User: The target is peptide chain release factor 1 from Roseimaritima, possibly just one domain: MVNDTKPDWLQTVSAPHPSRQPLDRFERDCQLTMTRRSGPGGQHRNKTSTAIVLVHQPTQVSGEASESRSQAKNRSVAVQRLRLNLAVVIRCLESDEEADIELRKKHAGRSVWVAEQNPQRPAVISLVLDDMVRYQGDLQQVAKEWRTTASQLLKLLRSETPAIDYMNRLRAFYELRPLR
The starting design is a 66-residue minibinder: MPFPEDPEEALEIFEELVRETGTTLQQAKNFVFSMFANRSPKIYERQLRLYEALYEELKRRLERRQ

Structure prediction before any mutation:
Amino acid sequence: MVNDTKPDWLQTVSAPHPSRQPLDRFERDCQLTMTRRSGPGGQHRNKTSTAIVLVHQPTQVSGEASESRSQAKNRSVAVQRLRLNLAVVIRCLESDEEADIELRKKHAGRSVWVAEQNPQRPAVISLVLDDMVRYQGDLQQVAKEWRTTASQLLKLLRSETPAIDYMNRLRAFYELRPLR
Amino acid sequence: MPFPEDPEEALEIFEELVRETGTTLQQAKNFVFSMFANRSPKIYERQLRLYEALYEELKRRLERRQ
């Protein structure tokens, strides 16, 4: 290890990371708000979707969805977005839980890609970014931990602009060049 | 998209959020980031710059509360 300090801007939580908690436990920490979305000046007919806003109370990270007429679809998307935002913003640097070891093992191999709608995607991204901090921005070491390639990890992180920005902010702290 | 484009309006909302709800500055920062984190890359990059400037001004105002 060349540099044993960590950035002071890290936000940490005790295990398990919120994006890796069972959904029912996770939702106990969230406040849900439903609102009607109207453009400026309002609409006279009730054809607007209902926005779902979820706020993770301990961190105040939020997720929102209003693209569907279905409240159930908007709630599902808002949960996914919230857990993805938590995956980017919050680190869990405690010793690996068995579930974390199994998550890496499940994705071991040629690709760590997780589809956008897959509920495991925020969990995978959160653990990859935790590993980036543990390995001080060294993507090659994270790739070894996941039994994959740096190129495959970059493909995943690049698919979420906030995630690749987070990685590159971390790399800049350790005086490493940004990766694309 | 609830992120205010007017910097003064954004500052008033964030300052009110912190002062009236008892959230920490870090919590307010997390909430504001969430408003644009899922946007397209072009919008995200633009709003990130505004957010960083807003955060420094909000920090300054809250440090004057005592």
Where do they meet?

Reply: Every structure and outcome here is computed, with nothing measured in an assay. The binder's second helix lies against the target's Q60–S62 strand, where binder F31 makes a backbone hydrogen bond with Q60. Binder N30 hydrogen-bonds to target Q11 and T59. On the target's helices, binder N38 meets R81 and N85, while binder Y44 meets T161, P162 and D165.

User: In the first round, should I expect F31->L with A37->L to boost binding?

Reply: No, expect a decline. Binder L31 only grazes target Q60, losing the phenylalanine's backbone bond there and its packing against S62. In the binder's loop, L37 presses on target N85 and P162, which alanine scarcely reached. Binder Y44 also loses its bond to target D165. This round cannot separate the two swaps.

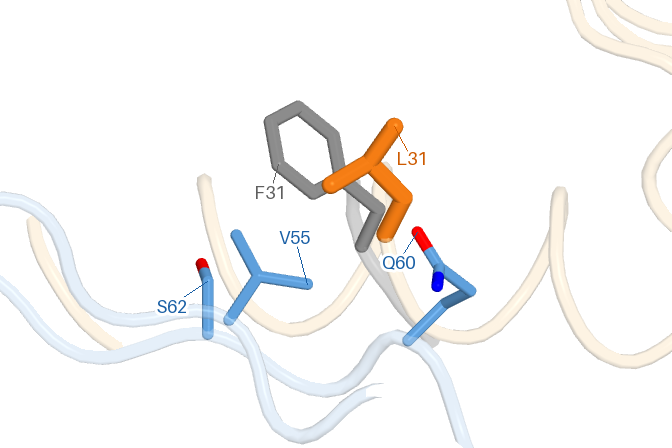
F31->L near target V55, Q60 and S62, with the old side chain gray, the new one orange and target residues blue. In every panel, a dashed line is a polar contact in that particular model; a bond that most other predictions lack is treated as absent in the text.

User: How does N38->D change predicted affinity?

Reply: It probably lowers it sharply. The loop asparagine rests against target R81 and hydrogen-bonds to N85, whereas the aspartate variant cannot be placed reliably. Aspartate is similar in size but charged, and its side chain cannot donate a hydrogen bond, so the neutral amide may matter.

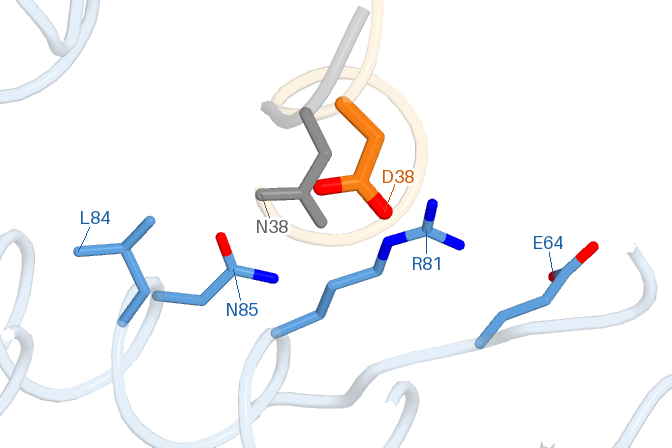
N38->D near target E64, R81, L84 and N85.

User: Which is predicted to bind more strongly, A37->L alone or the starting design?

Reply: The starting design appears stronger. Leucine again fills the space by target N85 and P162, but binder N38 loses its packing against target R81, as does Y44 against target T161. Bulk here may unsettle neighboring contacts.

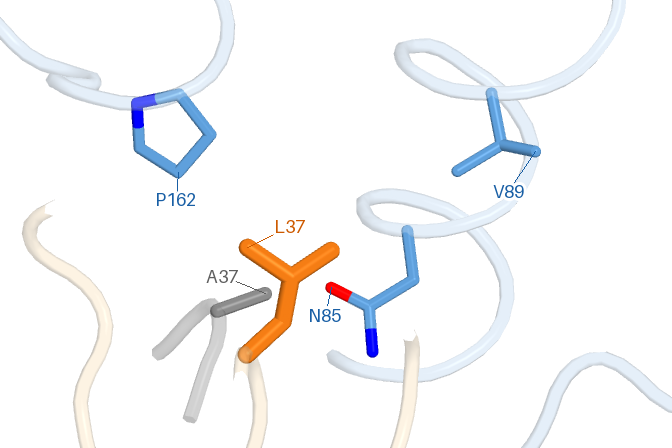
A37->L near target N85, V89 and P162.

User: Should P2->L with A37->M improve binding?

Reply: No, expect a large decline. Binder loop position 2 has no lasting target contact either way. M37 lies against target N85 and P162, and binder N38 again parts from target R81. That echoes leucine, though P2->L could contribute.

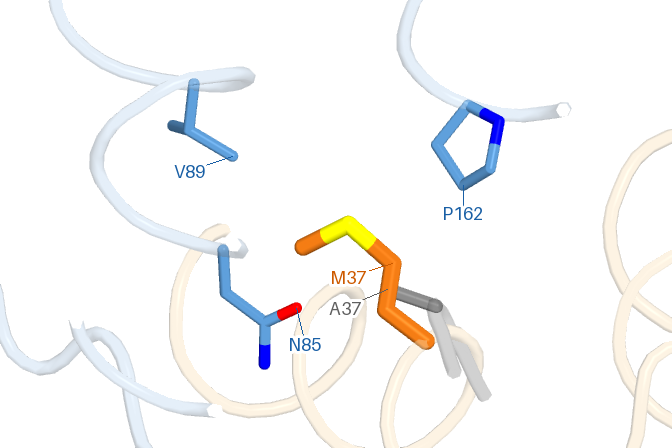
A37->M near target N85, V89 and P162.

User: What does S34->G do to predicted affinity?

Reply: It probably raises it, making this the best design so far. Serine, in the second helix, hydrogen-bonds to the backbone of target S62, while glycine only brushes S62, E64 and N85. Binder F31 gains packing against target V53 and V55 and a backbone bond to S62, although binder Q27 loses its bond to target P58. Removing the side chain may let the helix settle closer.

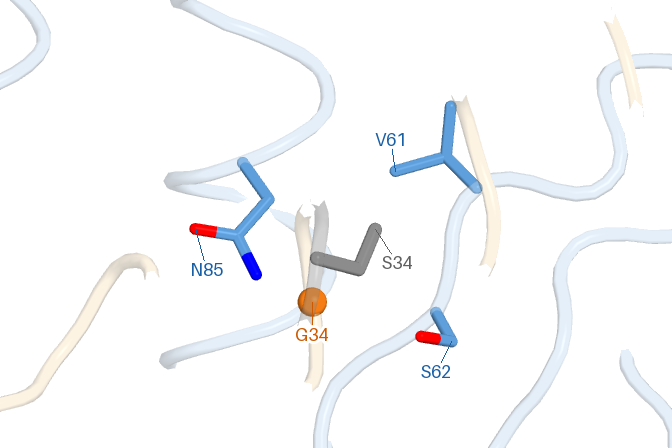
S34->G near target V61, S62 and N85.

User: How does F31->Y rank against that G34 design?

Reply: They look equivalent in predicted binding, so F31 stays. Tyrosine keeps the backbone bonds and the packing against target V55 and S62, though not V53. Its hydroxyl finds no evident partner.

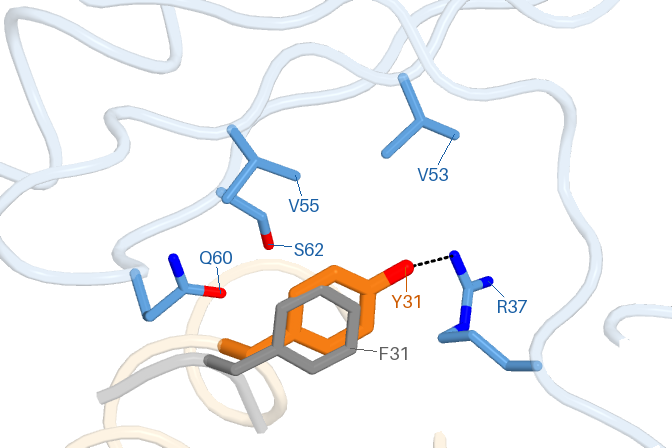
F31->Y near target R37, V53, V55, Q60 and S62.

User: Should I expect a boost from T21->R with Q27->D?

Reply: No, a steep drop is likely. T21, in the binder's first helix, has no stable target contact, while Q27, in the second, leans on target Q60. The variant has no dependable placement, and neither swap can be singled out.

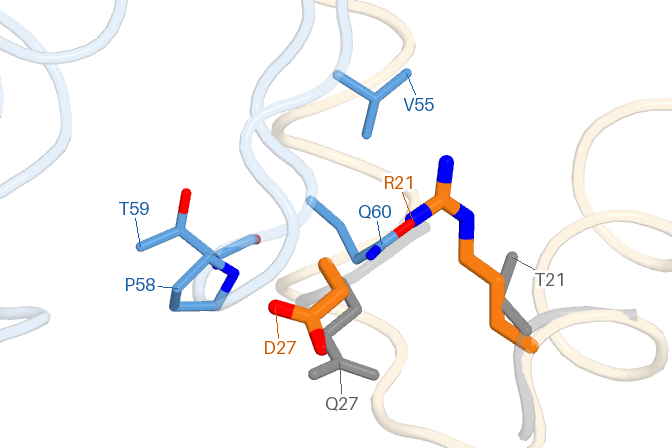
T21->R and Q27->D overlaid on the earlier pose, near target V55, P58, T59 and Q60.

User: How do T23->Y and E56->R together change the expected affinity?

Reply: They probably raise it, and both join G34 in the best design so far. Binder loop residue T23 has no steady contact by this stage, whereas the longer tyrosine lies against target Q60 and hydrogen-bonds to it. Position 56, in the third helix, stays out of the interface. Tyrosine offers the visible explanation, but its effect is not isolated.

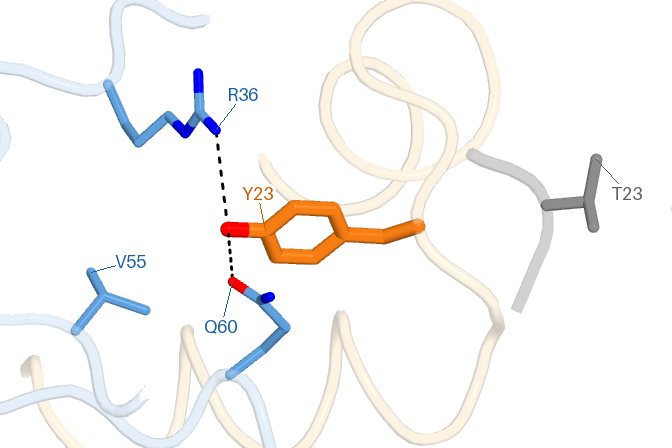
T23->Y near target R36, V55 and Q60, with the old binder overlaid on the new pose.

User: Rank A37->M alone against the best design so far.

Reply: The alanine version is predicted to bind far more strongly. Methionine turns a glancing contact with target P162 into real packing, yet fares worse. Crowding is plausible, although the contacts do not explain so large a drop.

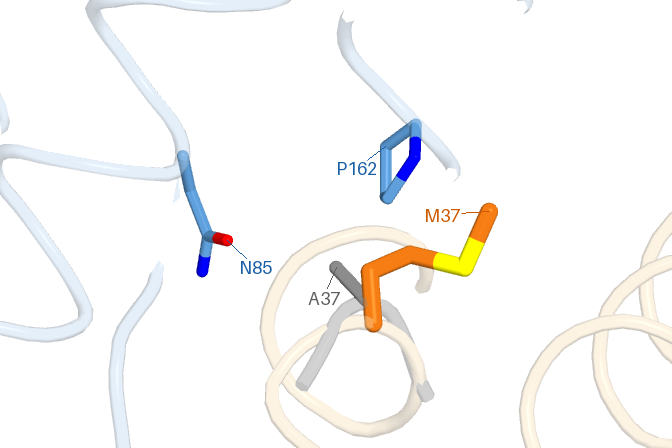
A37->M near target N85 and P162.

User: Would F3->L with A37->M boost binding?

Reply: No, expect a large decline. Binder loop position 3 holds no target contact before or after. M37 pushes against target L84, N85 and P162, the binder shifts, and its N38 loses both target R81 and N85. Accommodating methionine seems to displace the asparagine.

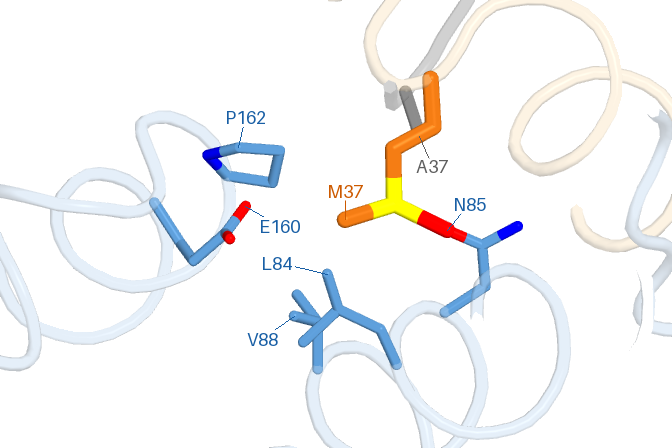
A37->M near target L84, N85, V88, E160 and P162.

User: How does D6->N with A37->M affect modelled affinity?

Reply: It probably lowers it greatly. Binder loop position 6 stays clear of the target, while M37 again meets target L84, N85 and P162 in a shifted pose. Binder M1 loses its backbone bond to target E64, and binder R39 approaches target R37, a possible charge repulsion.

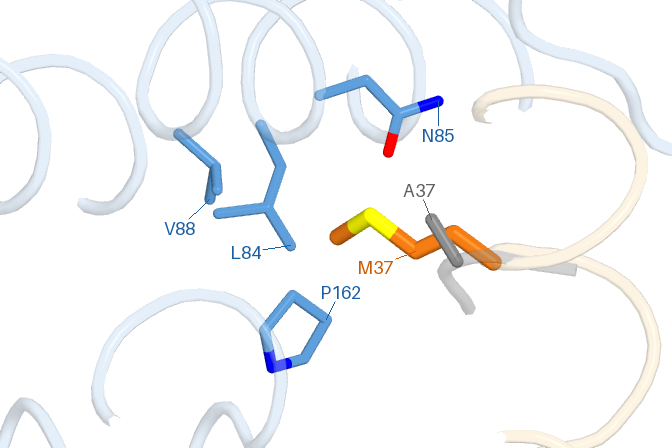
A37->M near target L84, N85, V88 and P162.

User: Which is expected to be stronger, P41->T or the best design so far?

Reply: The design with proline appears stronger. In the third helix, proline just skims target T161, whereas threonine packs and hydrogen-bonds there. Those gains do not explain the decline; perhaps proline's rigidity helps shape the preceding loop.

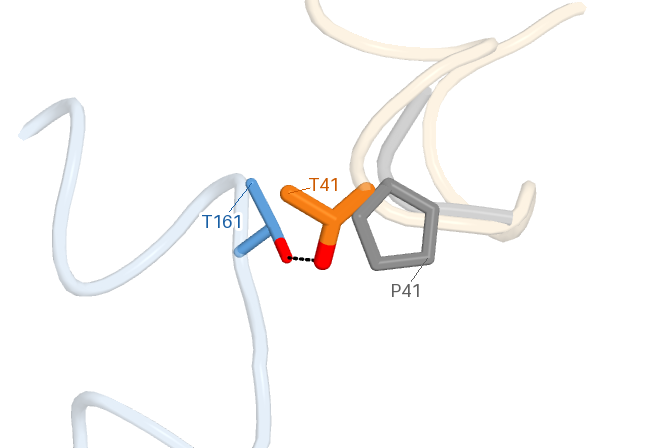
P41->T near target T161.

User: Should D6->N alone help binding?

Reply: No, expect about the same, so D6 stays. Neither residue engages the target, which suggests that methionine drove the loss when the two swaps came together.

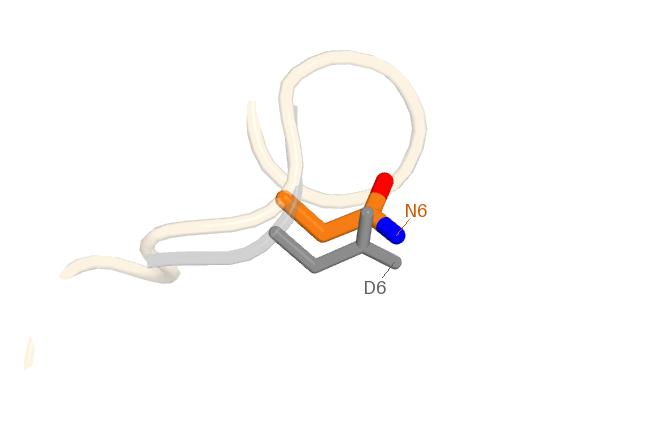
D6->N, with no target residue close enough to draw.

User: How does Q27->L change predicted affinity?

Reply: It probably lowers it sharply. Glutamine rests against target Q60, and with leucine no convincing arrangement emerges. Together with the aspartate round, this hints that the position needs a neutral, polar side chain.

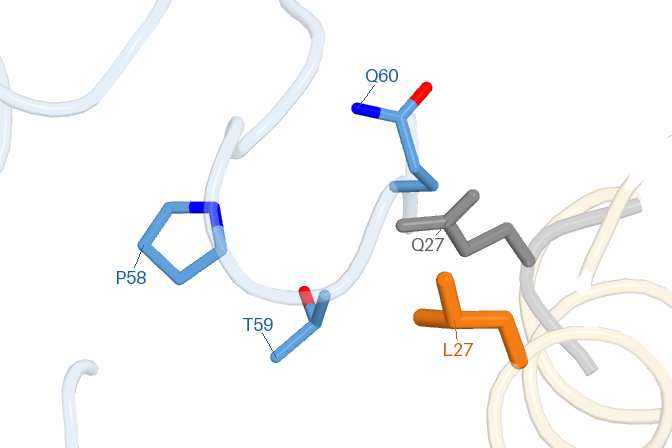
Q27->L near target P58, T59 and Q60.

User: Rank I43->F against the best design so far.

Reply: The variant is predicted to be far weaker. Neither side chain at this third-helix position steadily touches the target, so the contacts give no explanation. The larger ring might disturb the binder's own packing.

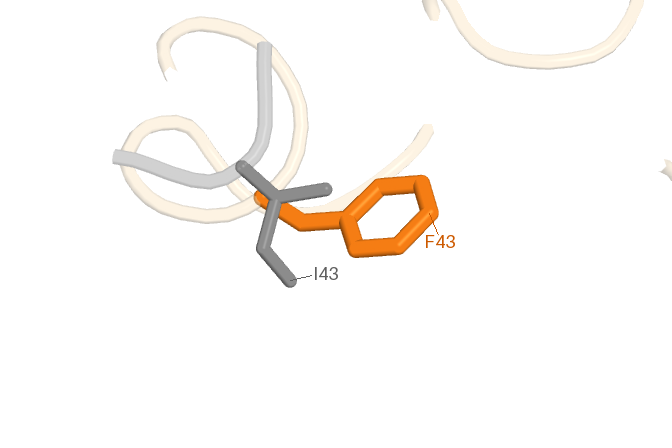
I43->F, with no target residue close enough to draw.

User: Should I expect R39->Q to boost binding?

Reply: No, expect little change, and R39 is retained. Neither loop residue keeps a target contact. A salt bridge appears between binder E9 and target R37, without evident benefit.

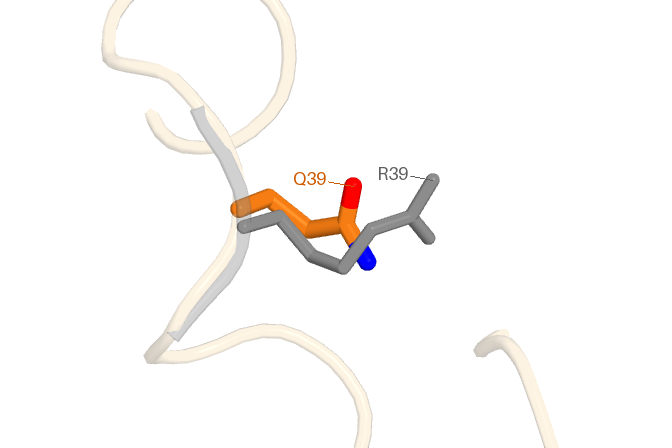
R39->Q, with no target residue close enough to draw.

User: What does E16->H do to the expected affinity?

Reply: It probably lowers it greatly. E16, in the first helix, has no lasting target contact, yet the histidine variant cannot be positioned with confidence. Losing negative charge might matter, but the contacts leave the cause open.

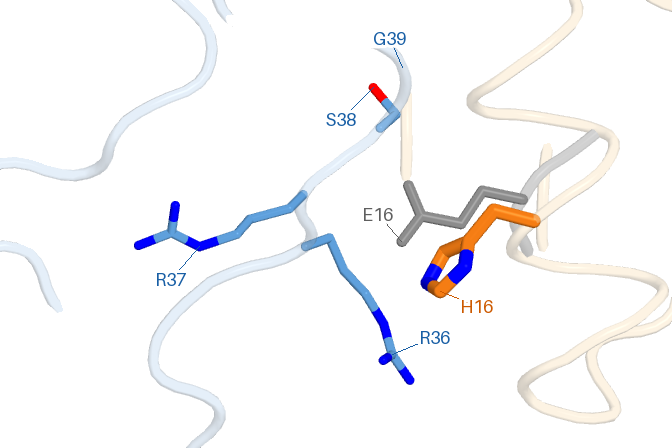
E16->H overlaid on the earlier pose, near target R36, R37, S38 and G39.

User: How does N38->A with L50->I rank against the best design so far?

Reply: It is predicted to be far weaker, with no reliable placement. Alanine removes the amide that meets target R81 and N85, while L50, in the third helix, has no regular target contact. The earlier N38->D result points toward position 38, though L50->I may contribute.

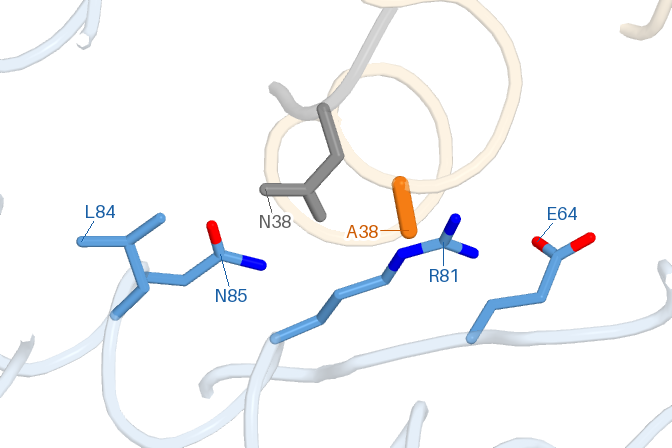
N38->A overlaid on the earlier pose, near target E64, R81, L84 and N85.

User: Which design is best overall, and what does this target want?

Reply: The best carries S34->G, T23->Y and E56->R, and is predicted to bind far better than the start, with a confidently modelled interface. Its sequence is: MPFPEDPEEALEIFEELVRETGYTLQQAKNFVFGMFANRSPKIYERQLRLYEALYRELKRRLERRQ

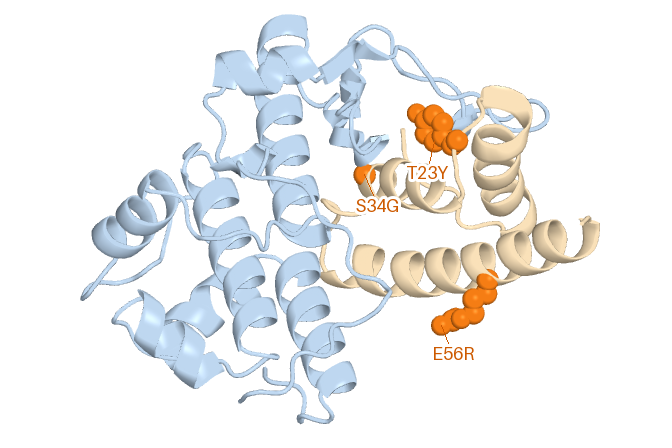
The final complex, with the target pale blue, the binder pale orange and side chains that differ from the start as orange spheres.

Along the target's Q60–S62 strand, the predictions favor an aromatic ring at binder position 31, either phenylalanine or tyrosine, with glycine at 34 and glutamine at 27. Binder Y23 adds a hydrogen bond to target Q60, though its benefit is seen only alongside R56. Binder N30, never varied, bonds to target Q11 and T59.

On the target's helices, they favor asparagine at binder position 38, facing R81 and N85, with a small alanine at 37. Binder F33 packs against target N85, V89 and P162, and binder Y44 against T161 and P162 while bonding to D165, though no round varies either.

They disfavor leucine or methionine at binder position 37 and replacing the amides at 27 and 38. E16->H, P41->T and I43->F are also best avoided, even though the original residues have little or no contact with the target.